# Substitutions in a minibinder against a bacterial deaminase-reductase domain protein

The starting design is a 63-residue minibinder with three helices, all of which touch the target, a bacterial bifunctional deaminase-reductase C-terminal domain-containing protein. Every structure and effect described here is computed, and none has been confirmed by experiment.

Target sequence, possibly one domain of the protein: MASLMVDFIISLDGYAAADGWPGFWGMEGPEYLAWLDGDAEKQHTSLMGATTYRLMSGFAREMPDDPGFEGITAMPKVVFSSTLRTPLSWDNTELVPGDPVPAVRDMKRHGTRPLRTLGSLTLCRSLLRAGLVDRFRVVVFPVITGATGRERIFDQYPDVTLDLVGSRTFDGRLQLLEYVPTVLDGPPGADQK

Starting binder: LAELLREFRRLIKEAKGEVKEELFRDLFILRYNPENGGNSEESEEIIKEFLRKVIKEAKEKMQ

Backbone model:
């Protein structure tokens, strides 16, 4: 049985980007970068939606000699789309048409290689609602992007409780938080006295 | 977007010293962009504006 992780880098108030600024806000440091480049962070199959696929395959095509994009190209990837057609131009990528929820349920049941989302807000929301997410992980950067924030990850999530199973501080300022999420039928705490 | 990426790649190859290091950090940001979200209709425009800015700044420093 394969595990599924939803993974994001966010501002303190949940934004994944800002106006003209795709991320990091200039605060990544050596501890974080070393962790991000480690072999443990490269042992999964990436799950993505069509928008992420188009952006990343385009980057890889235009940067063919970059070791980082060569590394991502070599990893197993799955794109969920009803509009993309085979053959896909990006190597090691499988196209799955139709509803991602039953497809991911089957992947979890029949495989062992960990699954991890790559961006793809709509996909992540659907998988979380379906109760398929085993780990919800964020790296929180110490910024609030209240005026310029874009791509808030929590929009349209169900109510969820988060059981903390891991945490780490990078470079004295970035906070990794890893949780086991549980989707709720009502507001948090309503079933407790 | 393709034309901006090709220009960015050209500058990485031409640049030296601190400017080259800055461009590699900018490339790193692009590589990890989808981990930040990457599924809104604004995502491509955010990336284009970023690329226009970093290309302009690199060219000015390389004069």
């Amino acid at each position: 049985m394969a595990s599924l992780m939803v993974d994001f880098i966010i501002s303190l108030d949940g934004y994944a980007a800002a106006d003209g600024w795709p991320g990091f806000w200039g605060m990544e440091g050596p501890e974080y970068l070393a962790w991000l480049d480690g072999d443990a962070e490269k042992q999964h199959t990436s799950l993505m939606g069509a928008t992420t696929y188009r952006l990343m395959s385009g980057f890889a095509r235009e940067m063919p000699d970059d070791p980082g994009f060569e590394g991502i190209t070599a990893m197993p990837k799955v794109v969920f789309s009803s509009t993309l057609r085979t053959p896909l131009s990006w190597d090691n990528t499988e196209l799955v048409p139709g509803d991602p929820v039953p497809a991911v349920r089957d992947m979890k049941r029949h495989g062992t290689r960990p699954l991890r989302t790559l961006g793809s807000l709509t996909l992540c929301r659907s998988l979380l609602r379906a109760g398929l997410v085993d780990r919800f992980r964020v790296v929180v950067f110490p910024v609030i992007t209240g005026a310029t924030g874009r791509e808030r990850i929590f929009d349209q999530y169900p109510d969820v409780t988060l059981d903390l199973v891991g945490s780490r501080t990078f470079d004295g300022r970035l906070q990794l938080l890893e949780y086991v999420p549980t989707v709720l039928d009502g507001p948090p705490g309503a079933d407790q006295k | 977007l393709a034309e901006l990426l090709r220009e960015f790649r050209r500058l990485i190859k031409e640049a030296k010293g601190e400017v080259k290091e800055e461009l590699f950090r900018d490339l790193f940001i692009l590589r990890y962009n989808p981990e930040n979200g990457g599924n809104s209709e604004e995502s491509e425009e955010i990336i284009k504006e970023f690329l226009r800015k970093v290309i302009k700044e690199a060219k000015e420093k390389m004069q």

Binder helix 1 lies against target Phe59, Glu62 and Met63. Helix 2 spans from target Phe24 and Leu36 to Asp66 and Phe69, and the following loop reaches target Ala16, Met56 and Leu118. Helix 3 covers target Trp21 and Pro22 and makes polar contacts with target Arg150 and Glu151.

## The helical faces

Phe50→Asn, in binder helix 3, is predicted to be deleterious. The phenylalanine rests on target Trp21 and Pro22. Asparagine keeps the tryptophan contact and hydrogen-bonds to the backbone of target Gly20, but gives up the proline. The new bond apparently cannot replace a broad nonpolar face against these rings.

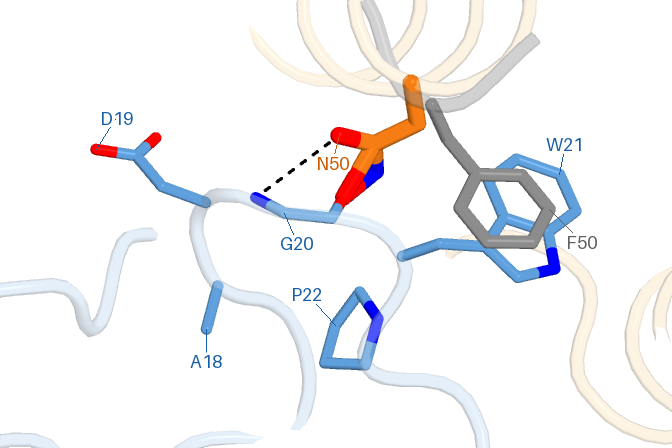
Phe50→Asn beside target Gly20, Trp21 and Pro22, with the old side chain gray, the new one orange and target residues blue. The close-ups each come from a single predicted structure, whose polar contacts are dashed; the text counts only contacts that most of the models share.

In helix 2, Arg31→Tyr is also predicted to be deleterious relative to the starting design. Arginine forms a salt bridge with target Asp66 while lying along Gly68, Phe69 and Ile72. Tyrosine instead meets target Thr52, Met56 and Leu118, and the binder shifts, breaking the bridge between its Arg6 and target Glu62. The arginine may therefore help set the binder's position.

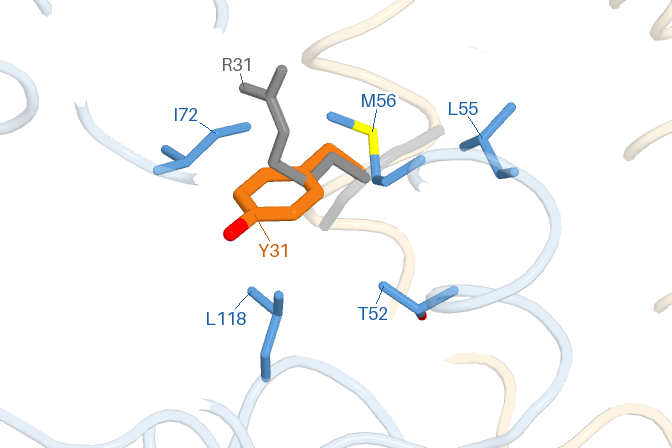
Arg31→Tyr near target Thr52, Met56 and Leu118, with the old binder superimposed on the new pose.

Together, Leu5→Gly and Glu44→Lys are predicted to be strongly deleterious. Leu5, in helix 1, nestles against target Phe59, Glu62 and Met63, whereas Glu44, in helix 3, only grazes target Leu55. The variant cannot be placed reliably on the target. Glycine removes a hydrophobic side chain and tends to loosen helices, but its effect cannot be separated from the charge reversal.

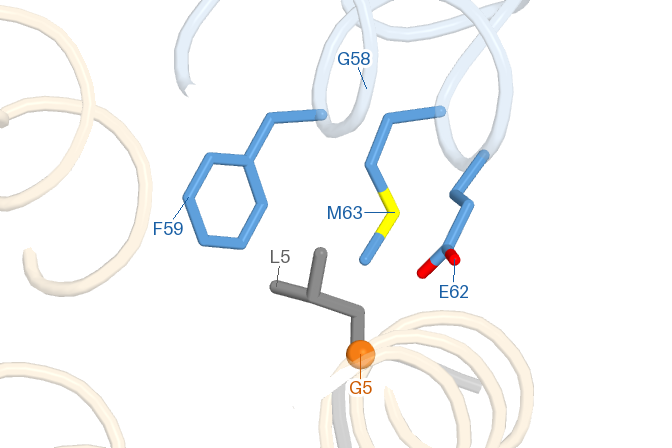
Leu5→Gly with target Phe59, Glu62 and Met63.

The prediction for Arg9→Met, in helix 1, is deleterious. Arginine touches target Met63 and Pro64, while methionine touches Glu62 and Met63. Its neighbours suffer too: binder Leu5 and Arg6 lose target Glu62, and binder Phe8 loses target Met63. The cost seems to be spread along the helix.

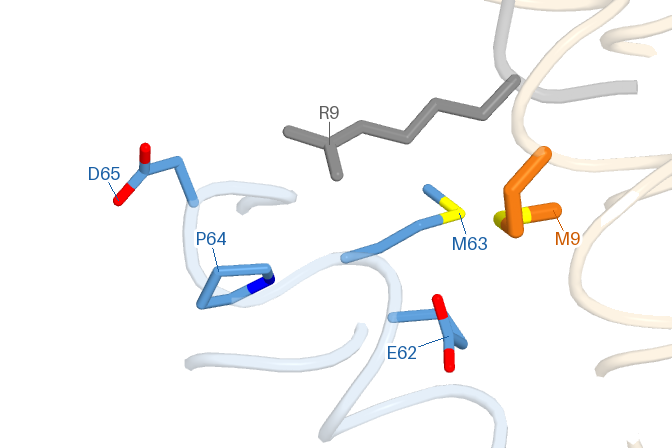
Arg9→Met alongside target Glu62, Met63, Pro64 and Asp65.

Ile46→Met, in helix 3, is predicted to be deleterious. Isoleucine fits among target Gly20, Trp21, Pro22 and Arg150; methionine keeps only Trp21 and adds Ala17. Elsewhere, contacts are both gained and lost, with a new salt bridge from binder Lys13 to target Asp65. A compact, branched side chain probably fills this site better than a flexible one.

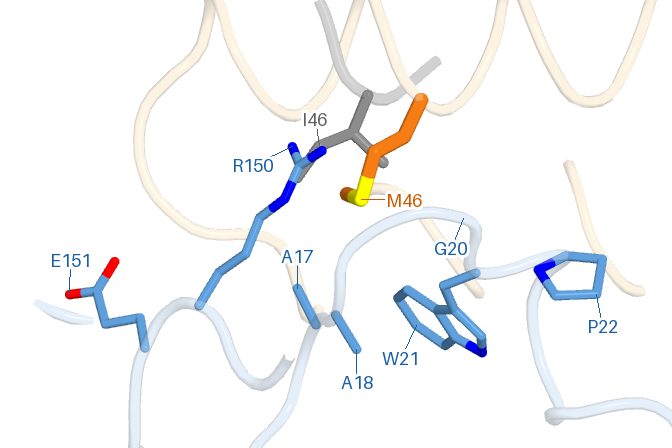
Ile46→Met among target Ala17, Trp21, Pro22 and Arg150.

A strongly deleterious effect is predicted for Leu30→Tyr in helix 2. The leucine only brushes target Phe59, and the variant has no dependable placement, so contacts do not explain the result. There may be too little room for a larger ring with a polar tip.

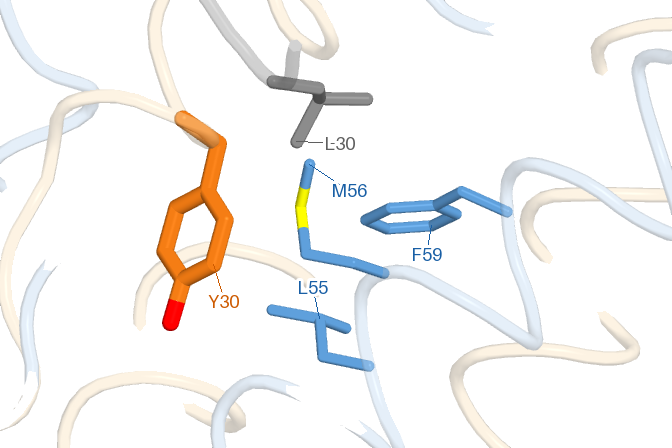
Leu30→Tyr near target Leu55, Met56 and Phe59.

Arg31→Leu is likewise predicted to be strongly deleterious, and it leaves the binder's position uncertain. Leucine is shorter than arginine and cannot form the salt bridge to target Asp66. Taken with the tyrosine variant, this suggests that nonpolar bulk alone is insufficient here. The starting design remains the running best.

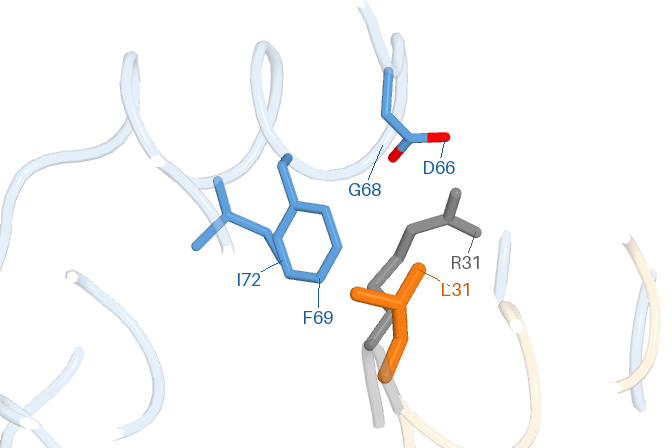
Arg31→Leu, overlaid on the earlier design's pose, with target Asp66, Gly68, Phe69 and Ile72.

## Helix 2, the loop and their neighbours

The pairing of Phe28→Met in helix 2 with Glu35→Met in the loop is predicted to be beneficial. Phe28 contacts target Phe24, Leu33 and Leu36, of which Met28 retains Leu33. Binder position 35 trades a glancing contact with target Leu118 and Gly119 for one with Ala16. Meanwhile, binder Tyr32 leaves target Phe24 and hydrogen-bonds to Asp37, binder Ile47 exchanges target Leu55 for Pro22, and binder Lys53 reaches target Trp21. The gain may come from these surrounding adjustments, and neither substitution can be credited alone. Both enter the running best.

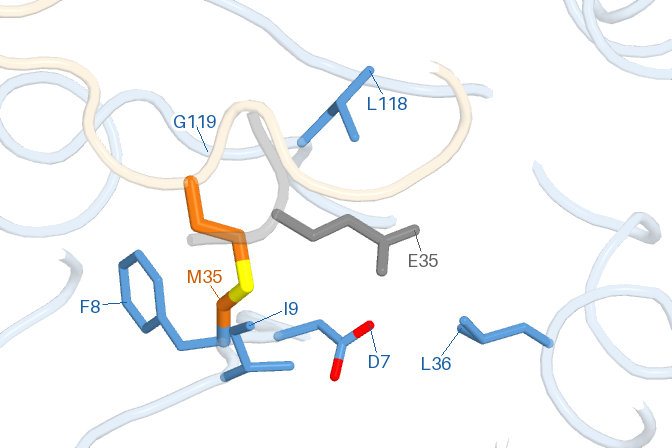
Glu35→Met with target Asp7, Ile9, Leu118 and Gly119.

Against this new running best, Leu27→Gly is predicted to be deleterious. The helix 2 leucine leans on target Met63, whereas glycine makes no lasting contact. Binder Ile47 also slips from target Pro22 back to Leu55. Lost nonpolar contact and a more flexible helix are both plausible causes.

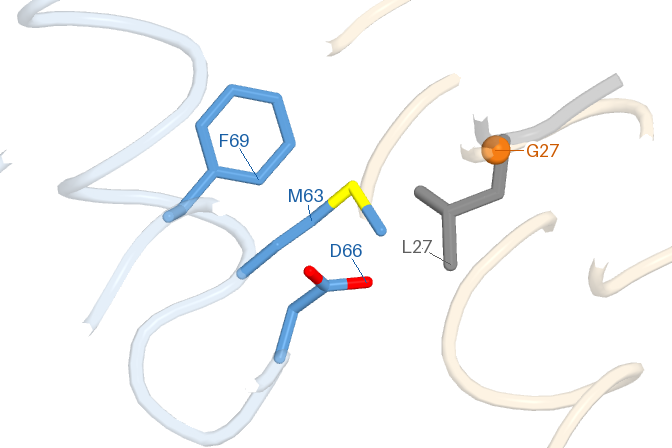
Leu27→Gly beside target Met63, Asp66 and Phe69.

Phe8→Trp, in binder helix 1, is predicted to be deleterious. Either ring touches target Met63, but with tryptophan present, binder Leu27 loses its contact with that methionine. New contacts elsewhere, including a backbone hydrogen bond from binder Gly38 to target Thr52, do not compensate. The larger ring may disturb the cluster around the methionine.

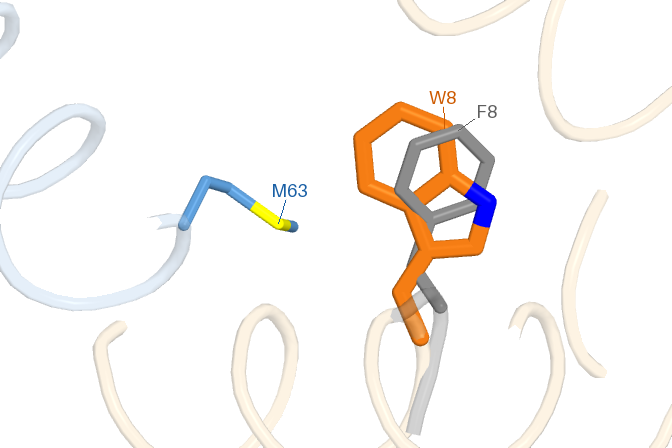
Binder Phe8→Trp next to target Met63.

Combining Arg31→Glu with Glu42→Ile gives a deleterious prediction. Glu31 still touches target Phe69 but puts a negative charge near Asp66, the arginine's former partner. In helix 3, Ile42 touches target Arg150 without the glutamate's salt bridge, though it also removes a like charge near target Glu151. Binder Tyr32 loses its bond to target Asp37 as well. Either broken charge pair could contribute to the decline.

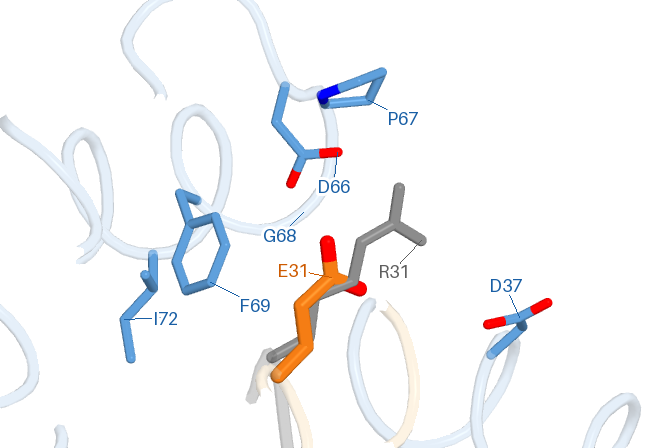
Arg31→Glu with target Asp66, Gly68 and Phe69.

In the loop, Pro34→Lys is predicted to be beneficial. Proline sits against target Met56 and Leu118. Lysine instead reaches a target strand, lying along its Phe8 and Ile9 and forming a salt bridge with Asp7. Binder Asn36 also gains a backbone hydrogen bond to target Glu151. Lysine probably suits the site because its long nonpolar stem covers hydrophobic residues while delivering a positive charge to the acid. The running best now carries Met28, Lys34 and Met35.

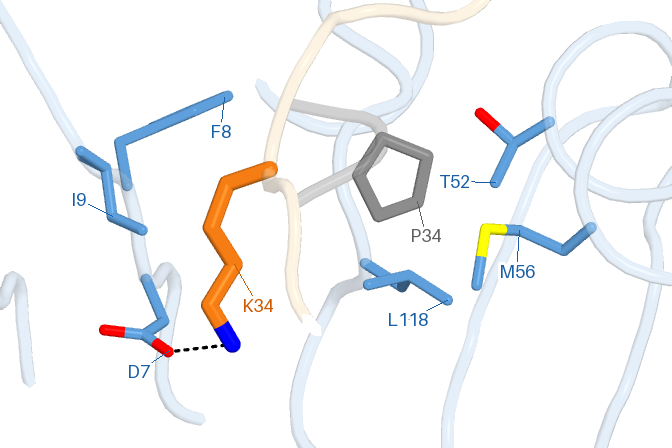
Pro34→Lys among target Asp7, Phe8, Ile9, Met56 and Leu118.

## Helices 1 and 3

Glu49→His, in helix 3, is predicted to be deleterious. Glutamate hydrogen-bonds to the backbone of target Gly20, while histidine merely rests against that residue. Binder Lys34 also ends up near the like-charged target Arg137. These changes may outweigh a new backbone hydrogen bond from binder Gly37 to target Thr51.

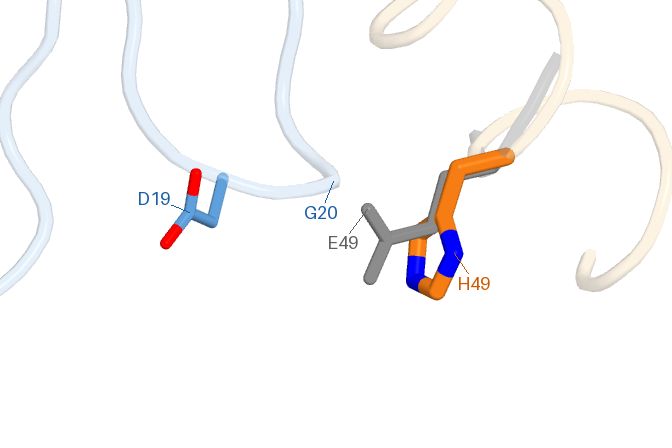
Glu49→His beside target Asp19 and Gly20.

For Leu5→His with Arg9→His, both in helix 1, the predicted effect is strongly deleterious. His5 keeps target Phe59 and Glu62 but loses Met63. In the running best, Arg9 forms a salt bridge with target Asp65; His9 replaces it with hydrogen bonds to Asp65 and the Glu62 backbone, and loses target Pro64. Histidine, polar and mostly uncharged, is plausibly a poor stand-in at either site, but the two effects cannot be told apart.

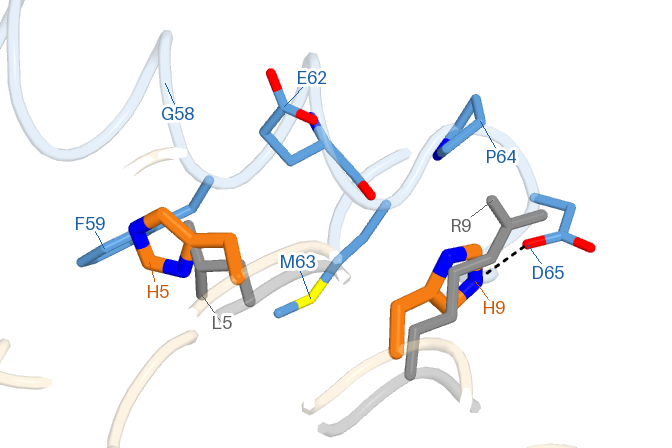
Leu5→His and Arg9→His against target Phe59, Glu62, Met63, Pro64 and Asp65.

Leu5→Asn together with Ser43→Lys is predicted to be strongly deleterious. Asn5 retains only target Glu62, losing the hydrophobic Phe59 and Met63. In helix 3, Lys43 turns serine's hydrogen bond with target Glu151 into a salt bridge and touches target Leu55. The binder shifts, however, and its Lys34 loses target Asp7 and Phe8. Either substitution could drive that movement, and the new charge pair does not rescue the variant.

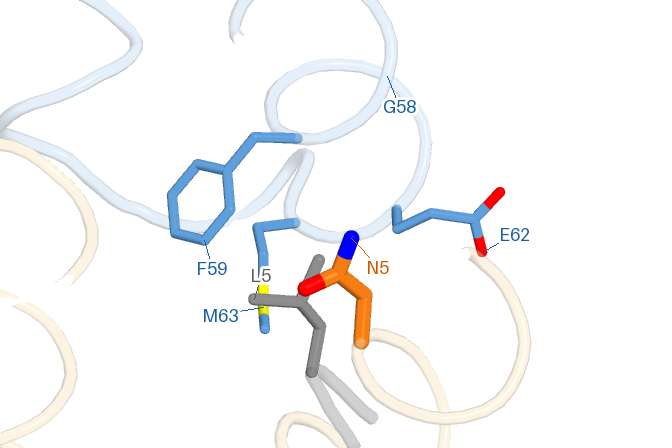
Leu5→Asn near target Phe59, Glu62 and Met63.

The helix 3 substitution Lys53→Glu is predicted to be deleterious. Lysine lies against target Trp21, while glutamate finds no steady partner. Binder Phe50 also loses that tryptophan, and binder Asn36 loses its bond to target Glu151. An electron-rich aromatic ring generally suits a long, positive side chain better than a shorter acid, which may explain the preference.

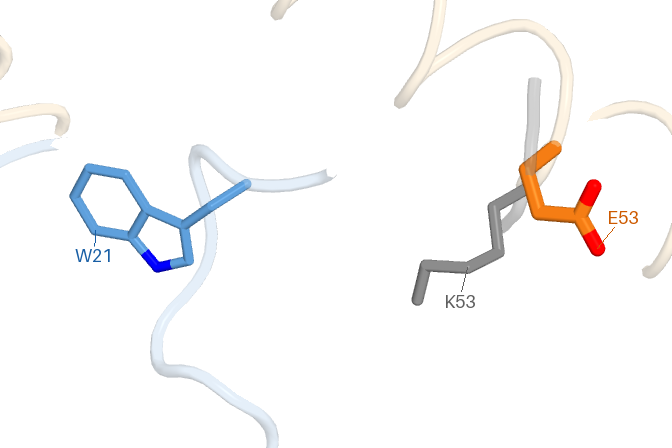
Lys53→Glu next to target Trp21.

## The whole interface

The best design overall carries Phe28→Met, Pro34→Lys and Glu35→Met. Together they are predicted to be strongly beneficial relative to the start, and the interface is modelled with confidence.

Final binder: LAELLREFRRLIKEAKGEVKEELFRDLMILRYNKMNGGNSEESEEIIKEFLRKVIKEAKEKMQ

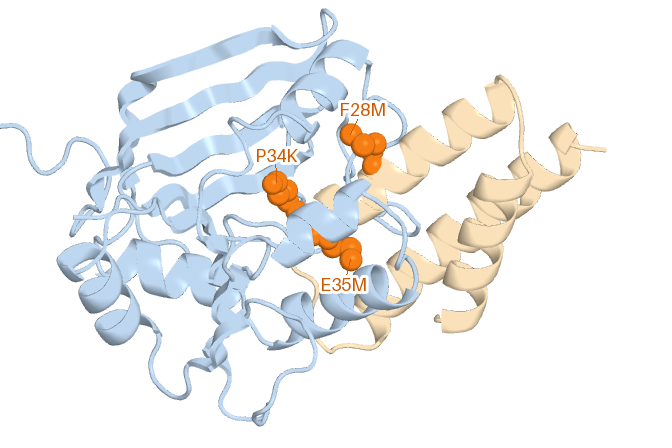
The final complex, with the target pale blue, the binder pale orange and the side chains from Phe28→Met, Pro34→Lys and Glu35→Met as orange spheres.

The predictions favor a binder that covers two nonpolar patches. Around target Phe59, Met63 and Phe69, this means hydrophobic side chains the size of binder Leu5, Phe8, Leu27 and Leu30, flanked by Arg9, although the case for Leu5 rests on paired substitutions. Over target Trp21 and Pro22, it means a branched Ile46, an aromatic Phe50 and a long, positive Lys53 on the binder, with Glu49 bonding to the adjacent target backbone.

The predictions also favor long basic side chains that combine nonpolar contact with a salt bridge: binder Arg31 to target Asp66, and binder Lys34 to target Asp7. Methionines at binder positions 28 and 35 are favored as a pair; in the final model, the first meets target Leu33 and Asp37, and the second Ala17 and Pro22. The predictions argue against glycine in the contacting helices, larger rings at binder positions 8 and 30, replacing Arg31, and giving up nonpolar coverage for an isolated polar bond.